# Side-chain replacements in a minibinder for a Hyphomicrobiales spike base protein

The starting design was a helical minibinder of 92 residues, modelled against a spike base protein of the RCAP_Rcc01079 family from Hyphomicrobiales. Every structure and outcome here was computed, and none was measured.

Target sequence, possibly one domain of the protein: MPNDPFQTFMPTPSSPGVRSRIVTPSQSDLPKIVKGVICLTAGDIAIVPANDDGSTPLQFVDVPAGFMPPYRVRRVTAATAVVATIEG

Starting binder: SNFYNMFSPKEGERKAKEFAKDGGEIGLLIAILMVMAVMYQYIKLGDKKNVEKYKKLAKELIEKAKKVNSEKEVDKLVKKAEKDFEEILAKQ

The two are predicted to dock like this:
Amino acid sequence: MPNDPFQTFMPTPSSPGVRSRIVTPSQSDLPKIVKGVICLTAGDIAIVPANDDGSTPLQFVDVPAGFMPPYRVRRVTAATAVVATIEG
Amino acid sequence: SNFYNMFSPKEGERKAKEFAKDGGEIGLLIAILMVMAVMYQYIKLGDKKNVEKYKKLAKELIEKAKKVNSEKEVDKLVKKAEKDFEEILAKQ
């Protein structure tokens, strides 16, 4: 297959591009609320959604690599999976 | 509600292309995982034509990622994704 021709033509004018960073779990909020998180490996992840006070993080146990909880995320409180942010 | 049903196959492909184009070495890994998820959905649907399409795309992205001069941690994750890819195919 030819190389993806869009690799040299980035980013699109209506999309400033995505940023992804590996997360170190913490009891502190992320620097900003992110569009989502993704597990890069199988494992567990606990998150605080954007509109939650953080008293009871949402727990997702034994999820596969590629798992993306359907929330905007303010905090990743724990993980055995390697987790990356999805930022806009 | 499980991982492989979070995106329609068409939306998953669109997101994967965006990450592969704009997201650097971590984005390329994310794209691989998303394409594998799309491939898995087509396996479950029995759509052999699309399984072959996304199998080929996933393999090409994996090979591209293995050639990128990336951090050791990201490289290990790419190799793990390749192993997972092969395991998905072995179960069909």
């Amino acid at each position: 297959m030819p190389n993806d021709p869009f690799q040299t033509f980035m980013p699109t004018p209506s999309s400033p591009g995505v940023r992804s960073r590996i997360v170190t779990p913490s009891q502190s909020d992320l620097p900003k609320i992110v569009k989502g998180v993704i597990c890069l490996t199988a494992g567990d992840i606990a998150i605080v959604p954007a509109n939650d006070d953080g008293s009871t993080p949402l727990q997702f146990v034994d999820v596969p690599a590629g798992f993306m909880p359907p929330y905007r995320v303010r905090r990743v409180t724990a993980a055995t999976a390697v987790v990356a942010t999805i930022e806009g | 509600s499980n991982f492989y049903n979070m995106f329609s196959p068409k939306e998953g492909e669109r997101k994967a292309k965006e990450f592969a184009k704009d997201g650097g070495e971590i984005g390329l890994l994310i794209a691989i995982l998303m394409v594998m998820a799309v491939m898995y959905q087509y396996i479950k649907l029995g759509d052999k034509k699309n399984v072959e399409k996304y199998k080929k795309l996933a393999k090409e992205l994996i090979e591209k990622a293995k050639k990128v001069n990336s951090e050791k941690e990201v490289d290990k994750l790419v190799k793990k994704a390749e192993k997972d890819f092969e395991e998905i195919l072995a179960k069909q």

The interface was largely hydrophobic. Met6 and Phe7, in the binder's opening loop, lay against target Met68. In helix 1, Phe19 covered target Val18 and Ile86, and the nearby loop residue Ile26 met target Ser20 and Ile22. Helix 2 set Leu29, Ile30, Leu33 and Met34 across target Ile38, Leu40, Gly66 and Met68, while Leu77 in helix 4 reached target Leu40 and Val82.

Each variant was compared with its parent, the best design up to that point. Residues belong to the binder unless marked as the target's.

## Ala20→Leu and Gly23→Val

The variant with Ala20→Leu and Gly23→Val ranked worse. In the parent, Ala20 had no stable target contact and Gly23 only grazed target Val18. The variant could not be placed reliably on the target, perhaps because helix 1 lacked room for the added bulk.

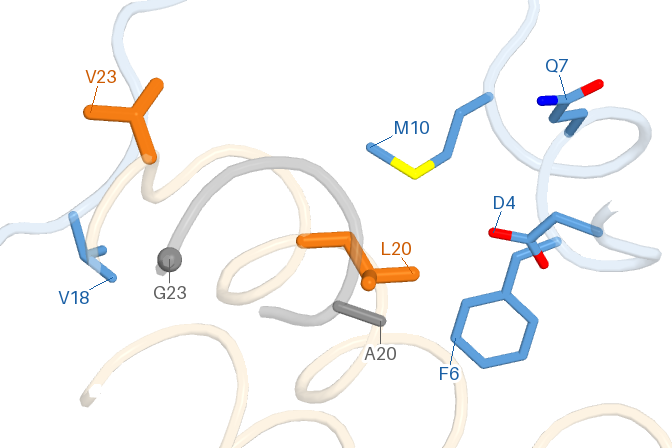
Ala20→Leu and Gly23→Val near target Phe6, Met10 and Val18, with old side chains gray, new ones orange and target residues blue. Only one of the repeated predictions is pictured each time, with dashes for its possible hydrogen bonds; only those that persist from model to model count as bonds in the text.

## Phe3→Leu

Phe3→Leu left predicted binding about the same, and the parent was retained. The loop's phenylalanine had only brushed target Pro64 and Ala65. Leucine made no lasting contact and the binder shifted, suggesting that the ring contributed little at this stage.

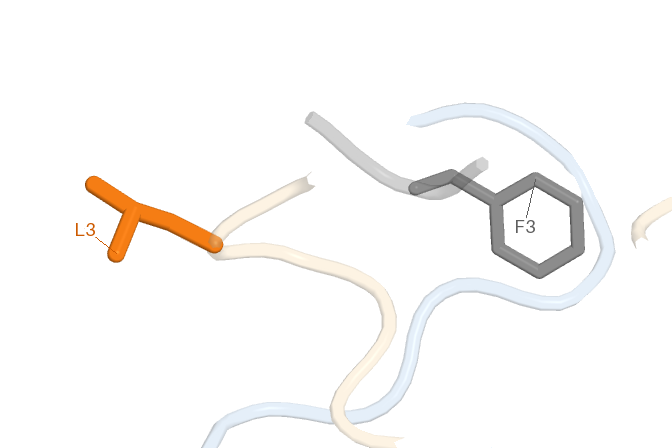
Phe3→Leu, with the old binder laid onto the new pose and no target residue close enough to draw.

## Gly23→Ala and Leu29→Pro

Together, Gly23→Ala and Leu29→Pro made the design far less likely to bind, by the model. Leu29 had rested on target Leu40, but the variant had no dependable pose. Proline lacks the backbone NH that a helix needs and may have disrupted helix 2, although the alanine's effect was not separated.

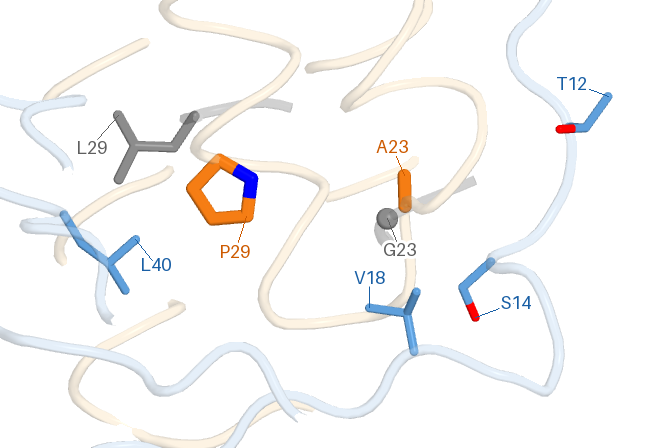
Gly23→Ala and Leu29→Pro near target Ser14, Val18 and Leu40.

## Met36→Lys and Asn50→Ser

With Met36→Lys and Asn50→Ser, predicted binding was stronger, and this variant became the parent. Neither original residue had held a target contact, nor did Ser50 in helix 3. Lys36, however, reached from helix 2 to hydrogen-bond with the backbone of target Ala65, a natural role for a long side chain ending in a donor.

The binder also shifted, bringing Tyr4 against target Pro64 and Gly66, and Asp22 against target Ser15. The lysine seems the likelier cause of the gain, but it was not tested alone.

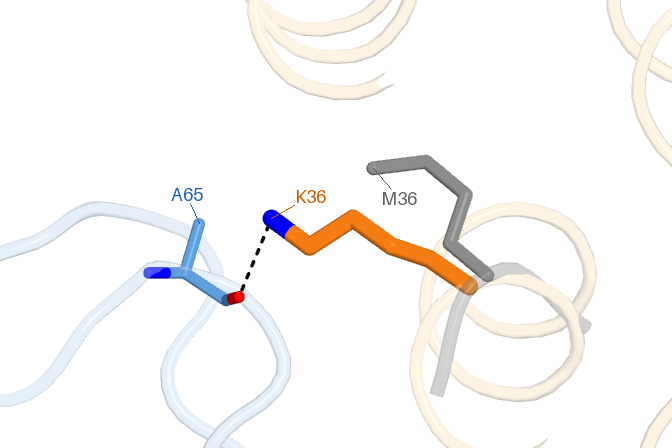
Met36→Lys beside target Ala65, with the old binder laid onto the new pose.

## Phe19→Ala and Lys36→Ile

Combining Phe19→Ala with Lys36→Ile was predicted to diminish binding. Alanine lost the ring's contacts with target Val18 and Ile86, and isoleucine could not hydrogen-bond to target Ala65. The pose moved, and Met6 left target Met68 for Phe67. Either replacement could have been responsible.

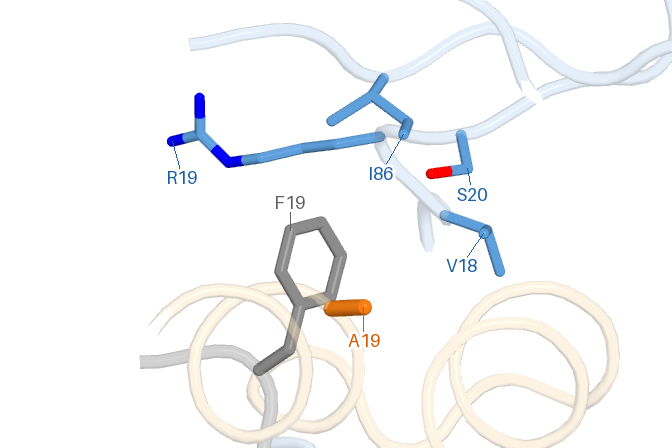
Phe19→Ala near target Val18, Arg19, Ser20 and Ile86.

## Asp22→Leu

Asp22→Leu ranked far worse. The helix 1 aspartate had hydrogen-bonded to target Ser15, whereas leucine lay against target Val18. The binder shifted and lost the Lys36 hydrogen bond too. A new hydrophobic contact apparently could not make up for the disturbed fit.

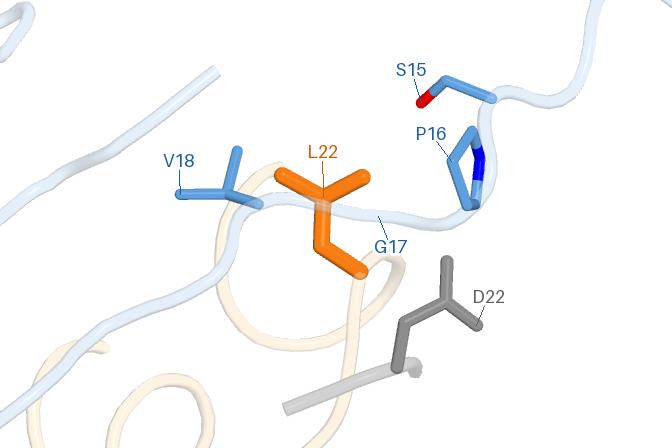
Asp22→Leu beside target Ser15, Pro16, Gly17 and Val18.

## Phe3→Tyr and Met34→Phe

The pair Phe3→Tyr and Met34→Phe was expected to reduce affinity. Tyr3 kept the contact with target Phe67, added Pro64 and Gly66, and hydrogen-bonded to the latter's backbone. Phe34, in helix 2, stayed on target Met68 but exchanged target Ile86 for Ile38. These local gains came with a shift that pulled Tyr4 off target Pro64 and Gly66, and Met6 off target Met68, which may have outweighed them.

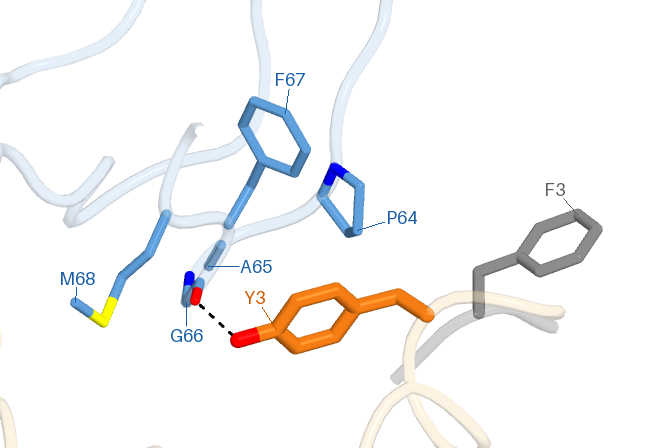
Phe3→Tyr near target Pro64, Gly66 and Phe67, with the old binder laid onto the new pose.

## Leu77→Arg

Predicted binding was much weaker with Leu77→Arg. In this parent the leucine rested against target Phe6, and with arginine the model found no convincing arrangement. A long, charged side chain probably suited these hydrophobic surroundings poorly.

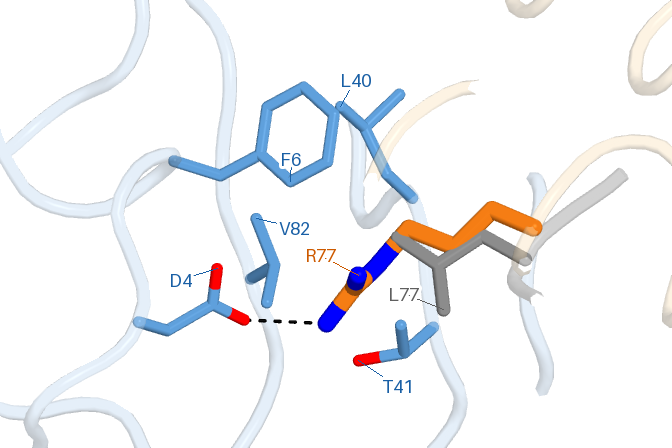
Leu77→Arg near target Phe6, Leu40 and Val82.

## Phe19→Leu

Phe19→Leu made the design less likely to bind, by the model. Leucine gave up target Val18 and Ile86 and merely skimmed target Ser20, while Tyr4 and Met6 also lost contacts. Taken with the earlier alanine variant, this suggests that the site needs the ring's reach as well as its hydrophobicity.

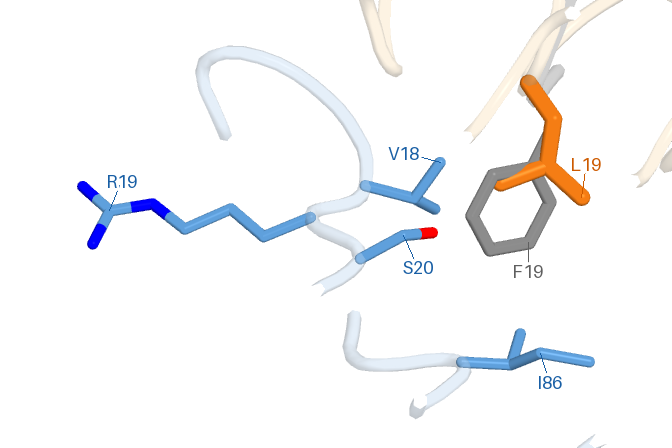
Phe19→Leu near target Val18, Ser20 and Ile86.

## Val74→Tyr and Leu77→Phe

Introducing Val74→Tyr and Leu77→Phe was expected to reduce affinity sharply. Both original helix 4 residues had touched target Phe6. Tyr74 found no stable partner, and Phe77 met target Val82 instead. Leu29 also came off target Leu40 and the Lys36 hydrogen bond disappeared, so the rings may have crowded the interface.

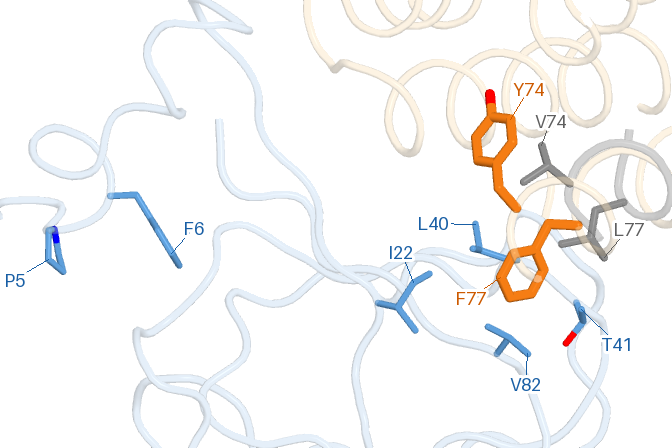
Val74→Tyr and Leu77→Phe near target Phe6, Leu40 and Val82.

## Phe3→Met and Leu33→Tyr

The variant carrying Phe3→Met and Leu33→Tyr ranked worse. Met3 only brushed the target loop around Phe67. Leu33 had nestled among target Ile38, Leu40, Ala65 and Gly66, and tyrosine kept all but Leu40. Tyr4 contacts and the Lys36 hydrogen bond were lost as well. A branched aliphatic side chain may fit here better, though the replacements were not separated.

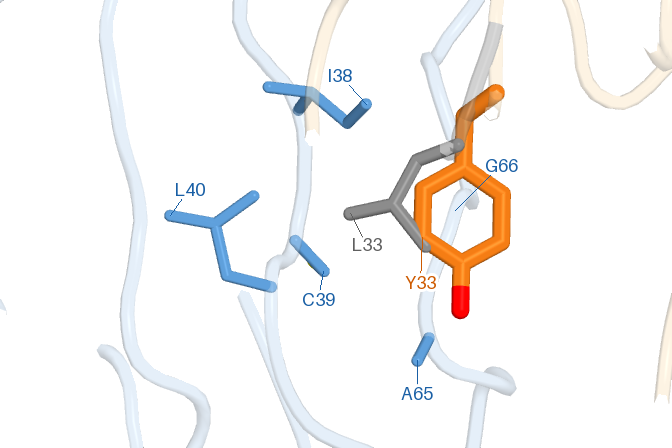
Leu33→Tyr among target Ile38, Leu40, Ala65 and Gly66.

## Asp22→Thr and Asp84→Asn

Predicted binding weakened with Asp22→Thr and Asp84→Asn. Despite its hydroxyl, threonine did not keep the hydrogen bond to target Ser15 and, like leucine earlier, settled on target Val18. Asn84 in helix 4 lost a faint contact with target Ala65. The binder shifted, and Leu33 and Lys36 both let go of that alanine.

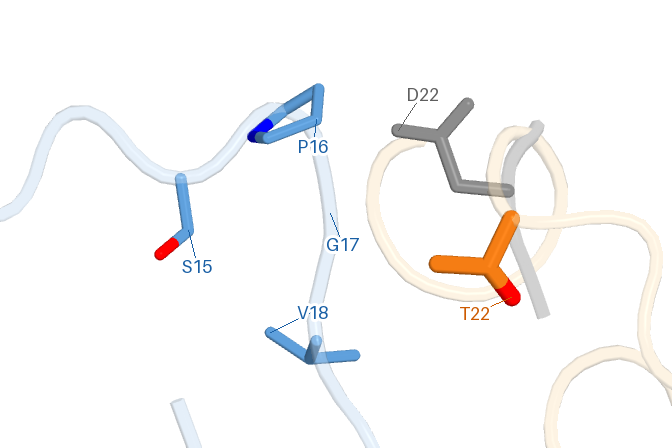
Asp22→Thr beside target Ser15, Pro16, Gly17 and Val18.

## Tyr4→Gln and Asn5→His

Tyr4→Gln with Asn5→His was predicted to diminish binding. Tyr4 had lain against target Pro64 and Gly66, while Asn5 grazed target Met68 and Pro70. Neither new residue held a contact, and the shifted binder lost the Lys36 hydrogen bond. The flat ring, well suited to proline and glycine surfaces, was plausibly the greater loss.

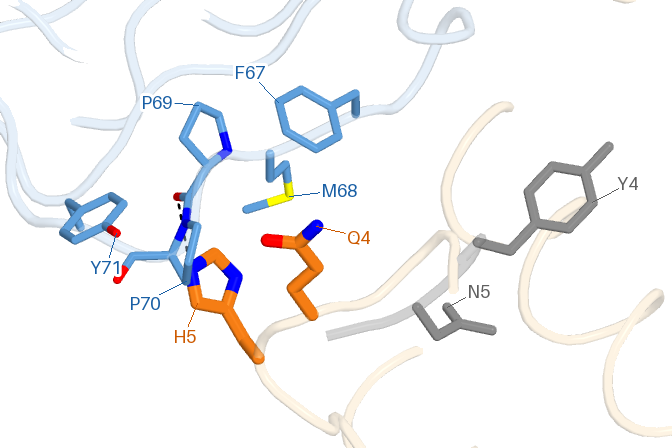
Tyr4→Gln and Asn5→His near target Phe67, Met68 and Pro70, with the old binder laid onto the new pose.

## Lys59→Leu and Glu71→Lys

Lys59→Leu and Glu71→Lys together were expected to enhance affinity, and both were carried forward. Neither position, in helix 3 and the following loop respectively, had a stable target contact before or after. The contacts therefore do not explain the gain, which might reflect the binder's own folding or charge.

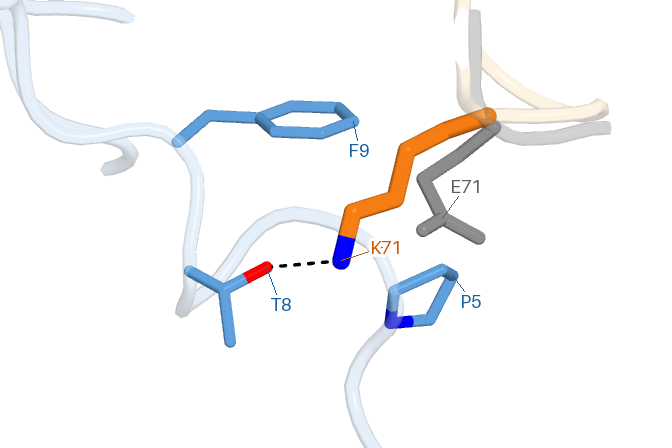
Glu71→Lys near target Pro5, Thr8 and Phe9.

## Glu18→Lys and Lys71→Gln

With Glu18→Lys and Lys71→Gln, the design ranked far worse. Position 18 in helix 1 still touched target Val18, and Gln71 newly brushed target Phe9 and Met10. The pose shifted, taking Tyr4 off target Gly66 and Leu33 off target Ile38. Reversing the charge at 18 may have unsettled the fit, but the local contacts give no clear reason.

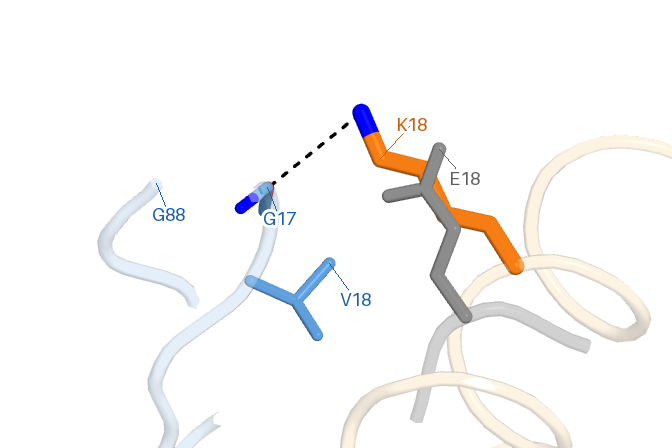
Glu18→Lys near target Gly17, Val18 and Gly88.

## Glu73→Pro

Glu73→Pro was predicted to boost binding and gave the next parent. Neither residue had a stable target contact. The changes appeared in the opening loop, where Phe3 moved from target Val63 to Gly66, and Tyr4 from target Pro64 and Gly66 to Phe67 and Pro70. Proline is often comfortable near the start of a helix, so it may have helped indirectly by stiffening helix 4 there.

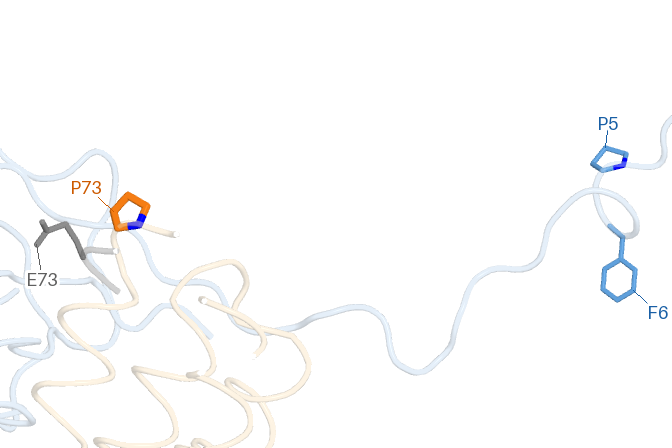
Glu73→Pro near target Pro5 and Phe6.

## Asp22→Val and Lys36→Met

Asp22→Val combined with Lys36→Met left the design much less likely to bind, by the model. Valine lay against target Gly17 and Val18, and methionine lost the hydrogen bond to target Ala65. As the binder shifted, Tyr4 lost target Pro70 and its backbone hydrogen bond with target Met68. Asp22 had only grazed the target in this parent, so its earlier bond to target Ser15 cannot fully explain the preference for aspartate.

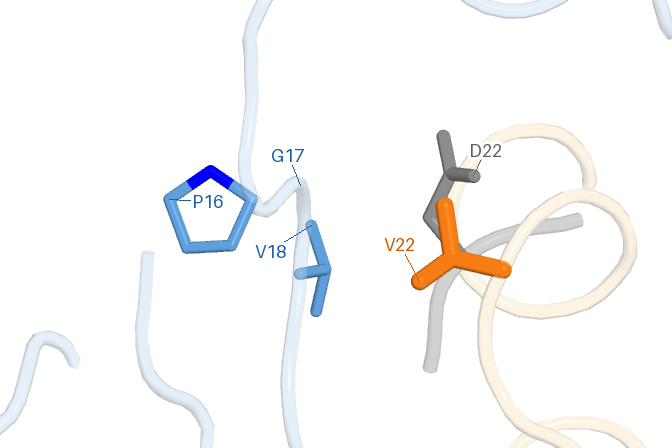
Asp22→Val near target Pro16, Gly17 and Val18, with the old binder laid onto the new pose.

## Lys15→Glu and Ile26→Ser

Predicted binding fell steeply with Lys15→Glu and Ile26→Ser. Lys15, in helix 1, had hydrogen-bonded to the backbone of target Gly88 despite lying near the like-charged target Lys35. Glutamate might have paired with that lysine but made no stable contact. Ser26 hydrogen-bonded to target Ser20, losing isoleucine's hydrophobic contact with target Ile22, and the binder adopted a different pose.

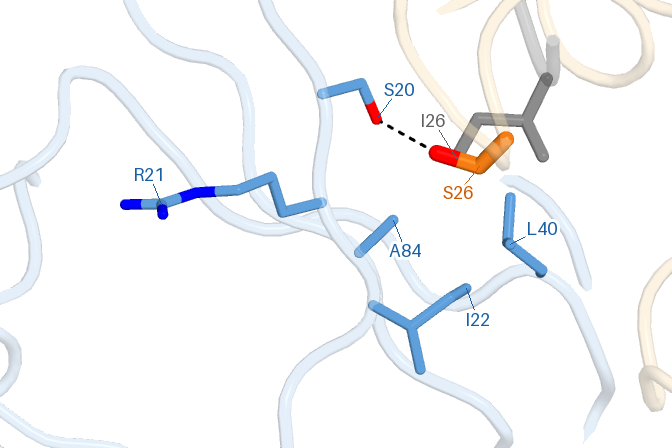
Ile26→Ser near target Ser20, Arg21 and Ile22.

## Lys15→Trp

Lys15→Trp ranked far worse. Tryptophan removed the like-charge pairing and lay against target Lys35 and Ile86, but forfeited the hydrogen bond to target Gly88. Tyr4 again lost its hold on target Met68 and Pro70. Together with the glutamate variant, this suggests that lysine's bond at the target's chain end outweighed any nearby repulsion.

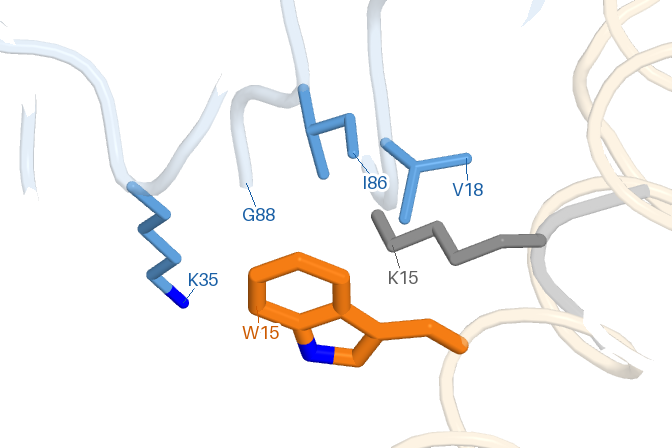
Lys15→Trp among target Val18, Lys35, Ile86 and Gly88.

## The final design and what the target favors

The best design carried Met36→Lys, Asn50→Ser, Lys59→Leu, Glu71→Lys and Glu73→Pro. It ranked far better than the start, and its interface was predicted with confidence. Of these replacements, only Lys36 made a stable target contact.

Final binder: SNFYNMFSPKEGERKAKEFAKDGGEIGLLIAILMVKAVMYQYIKLGDKKSVEKYKKLALELIEKAKKVNSKKPVDKLVKKAEKDFEEILAKQ

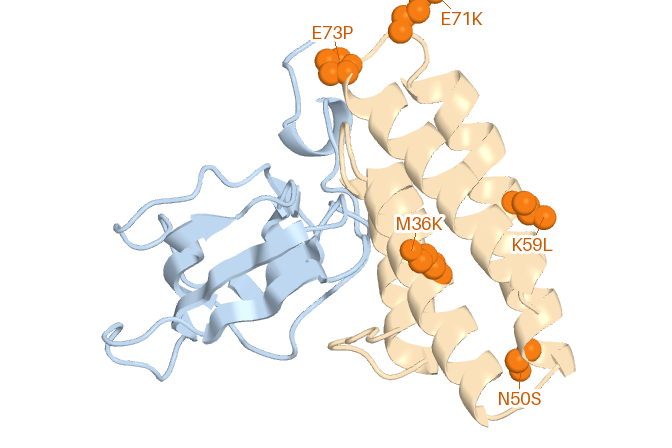
The whole final complex, with the target pale blue, the binder pale orange and side chains that differ from the start as orange spheres.

The predictions favor a hydrophobic center, with an aromatic ring at 19 over target Val18 and Ile86, and aliphatic side chains at 26, 29, 33 and 77 around target Ile22, Ile38 and Leu40. Met6, Phe7 and Met34 cover target Met68, whose backbone hydrogen-bonds to those of Tyr4 and Met6, while the Tyr4 ring meets target Phe67 and Pro70.

Around this center, they favor lysines at 15 and 36 that reach the backbones of target Gly88 and Ala65, and aspartate at 22. Glutamate at 18 and proline at 73 also appear worth keeping.

They disfavor a smaller side chain at 19, charge at 77, and hydrophobic replacements at 15 or 22. Paired replacements also caution, less firmly, against proline within helix 2 and added bulk at 20, 23, 33, 34, 74 or 77. In these models, a new local contact seldom helped when it displaced contacts elsewhere.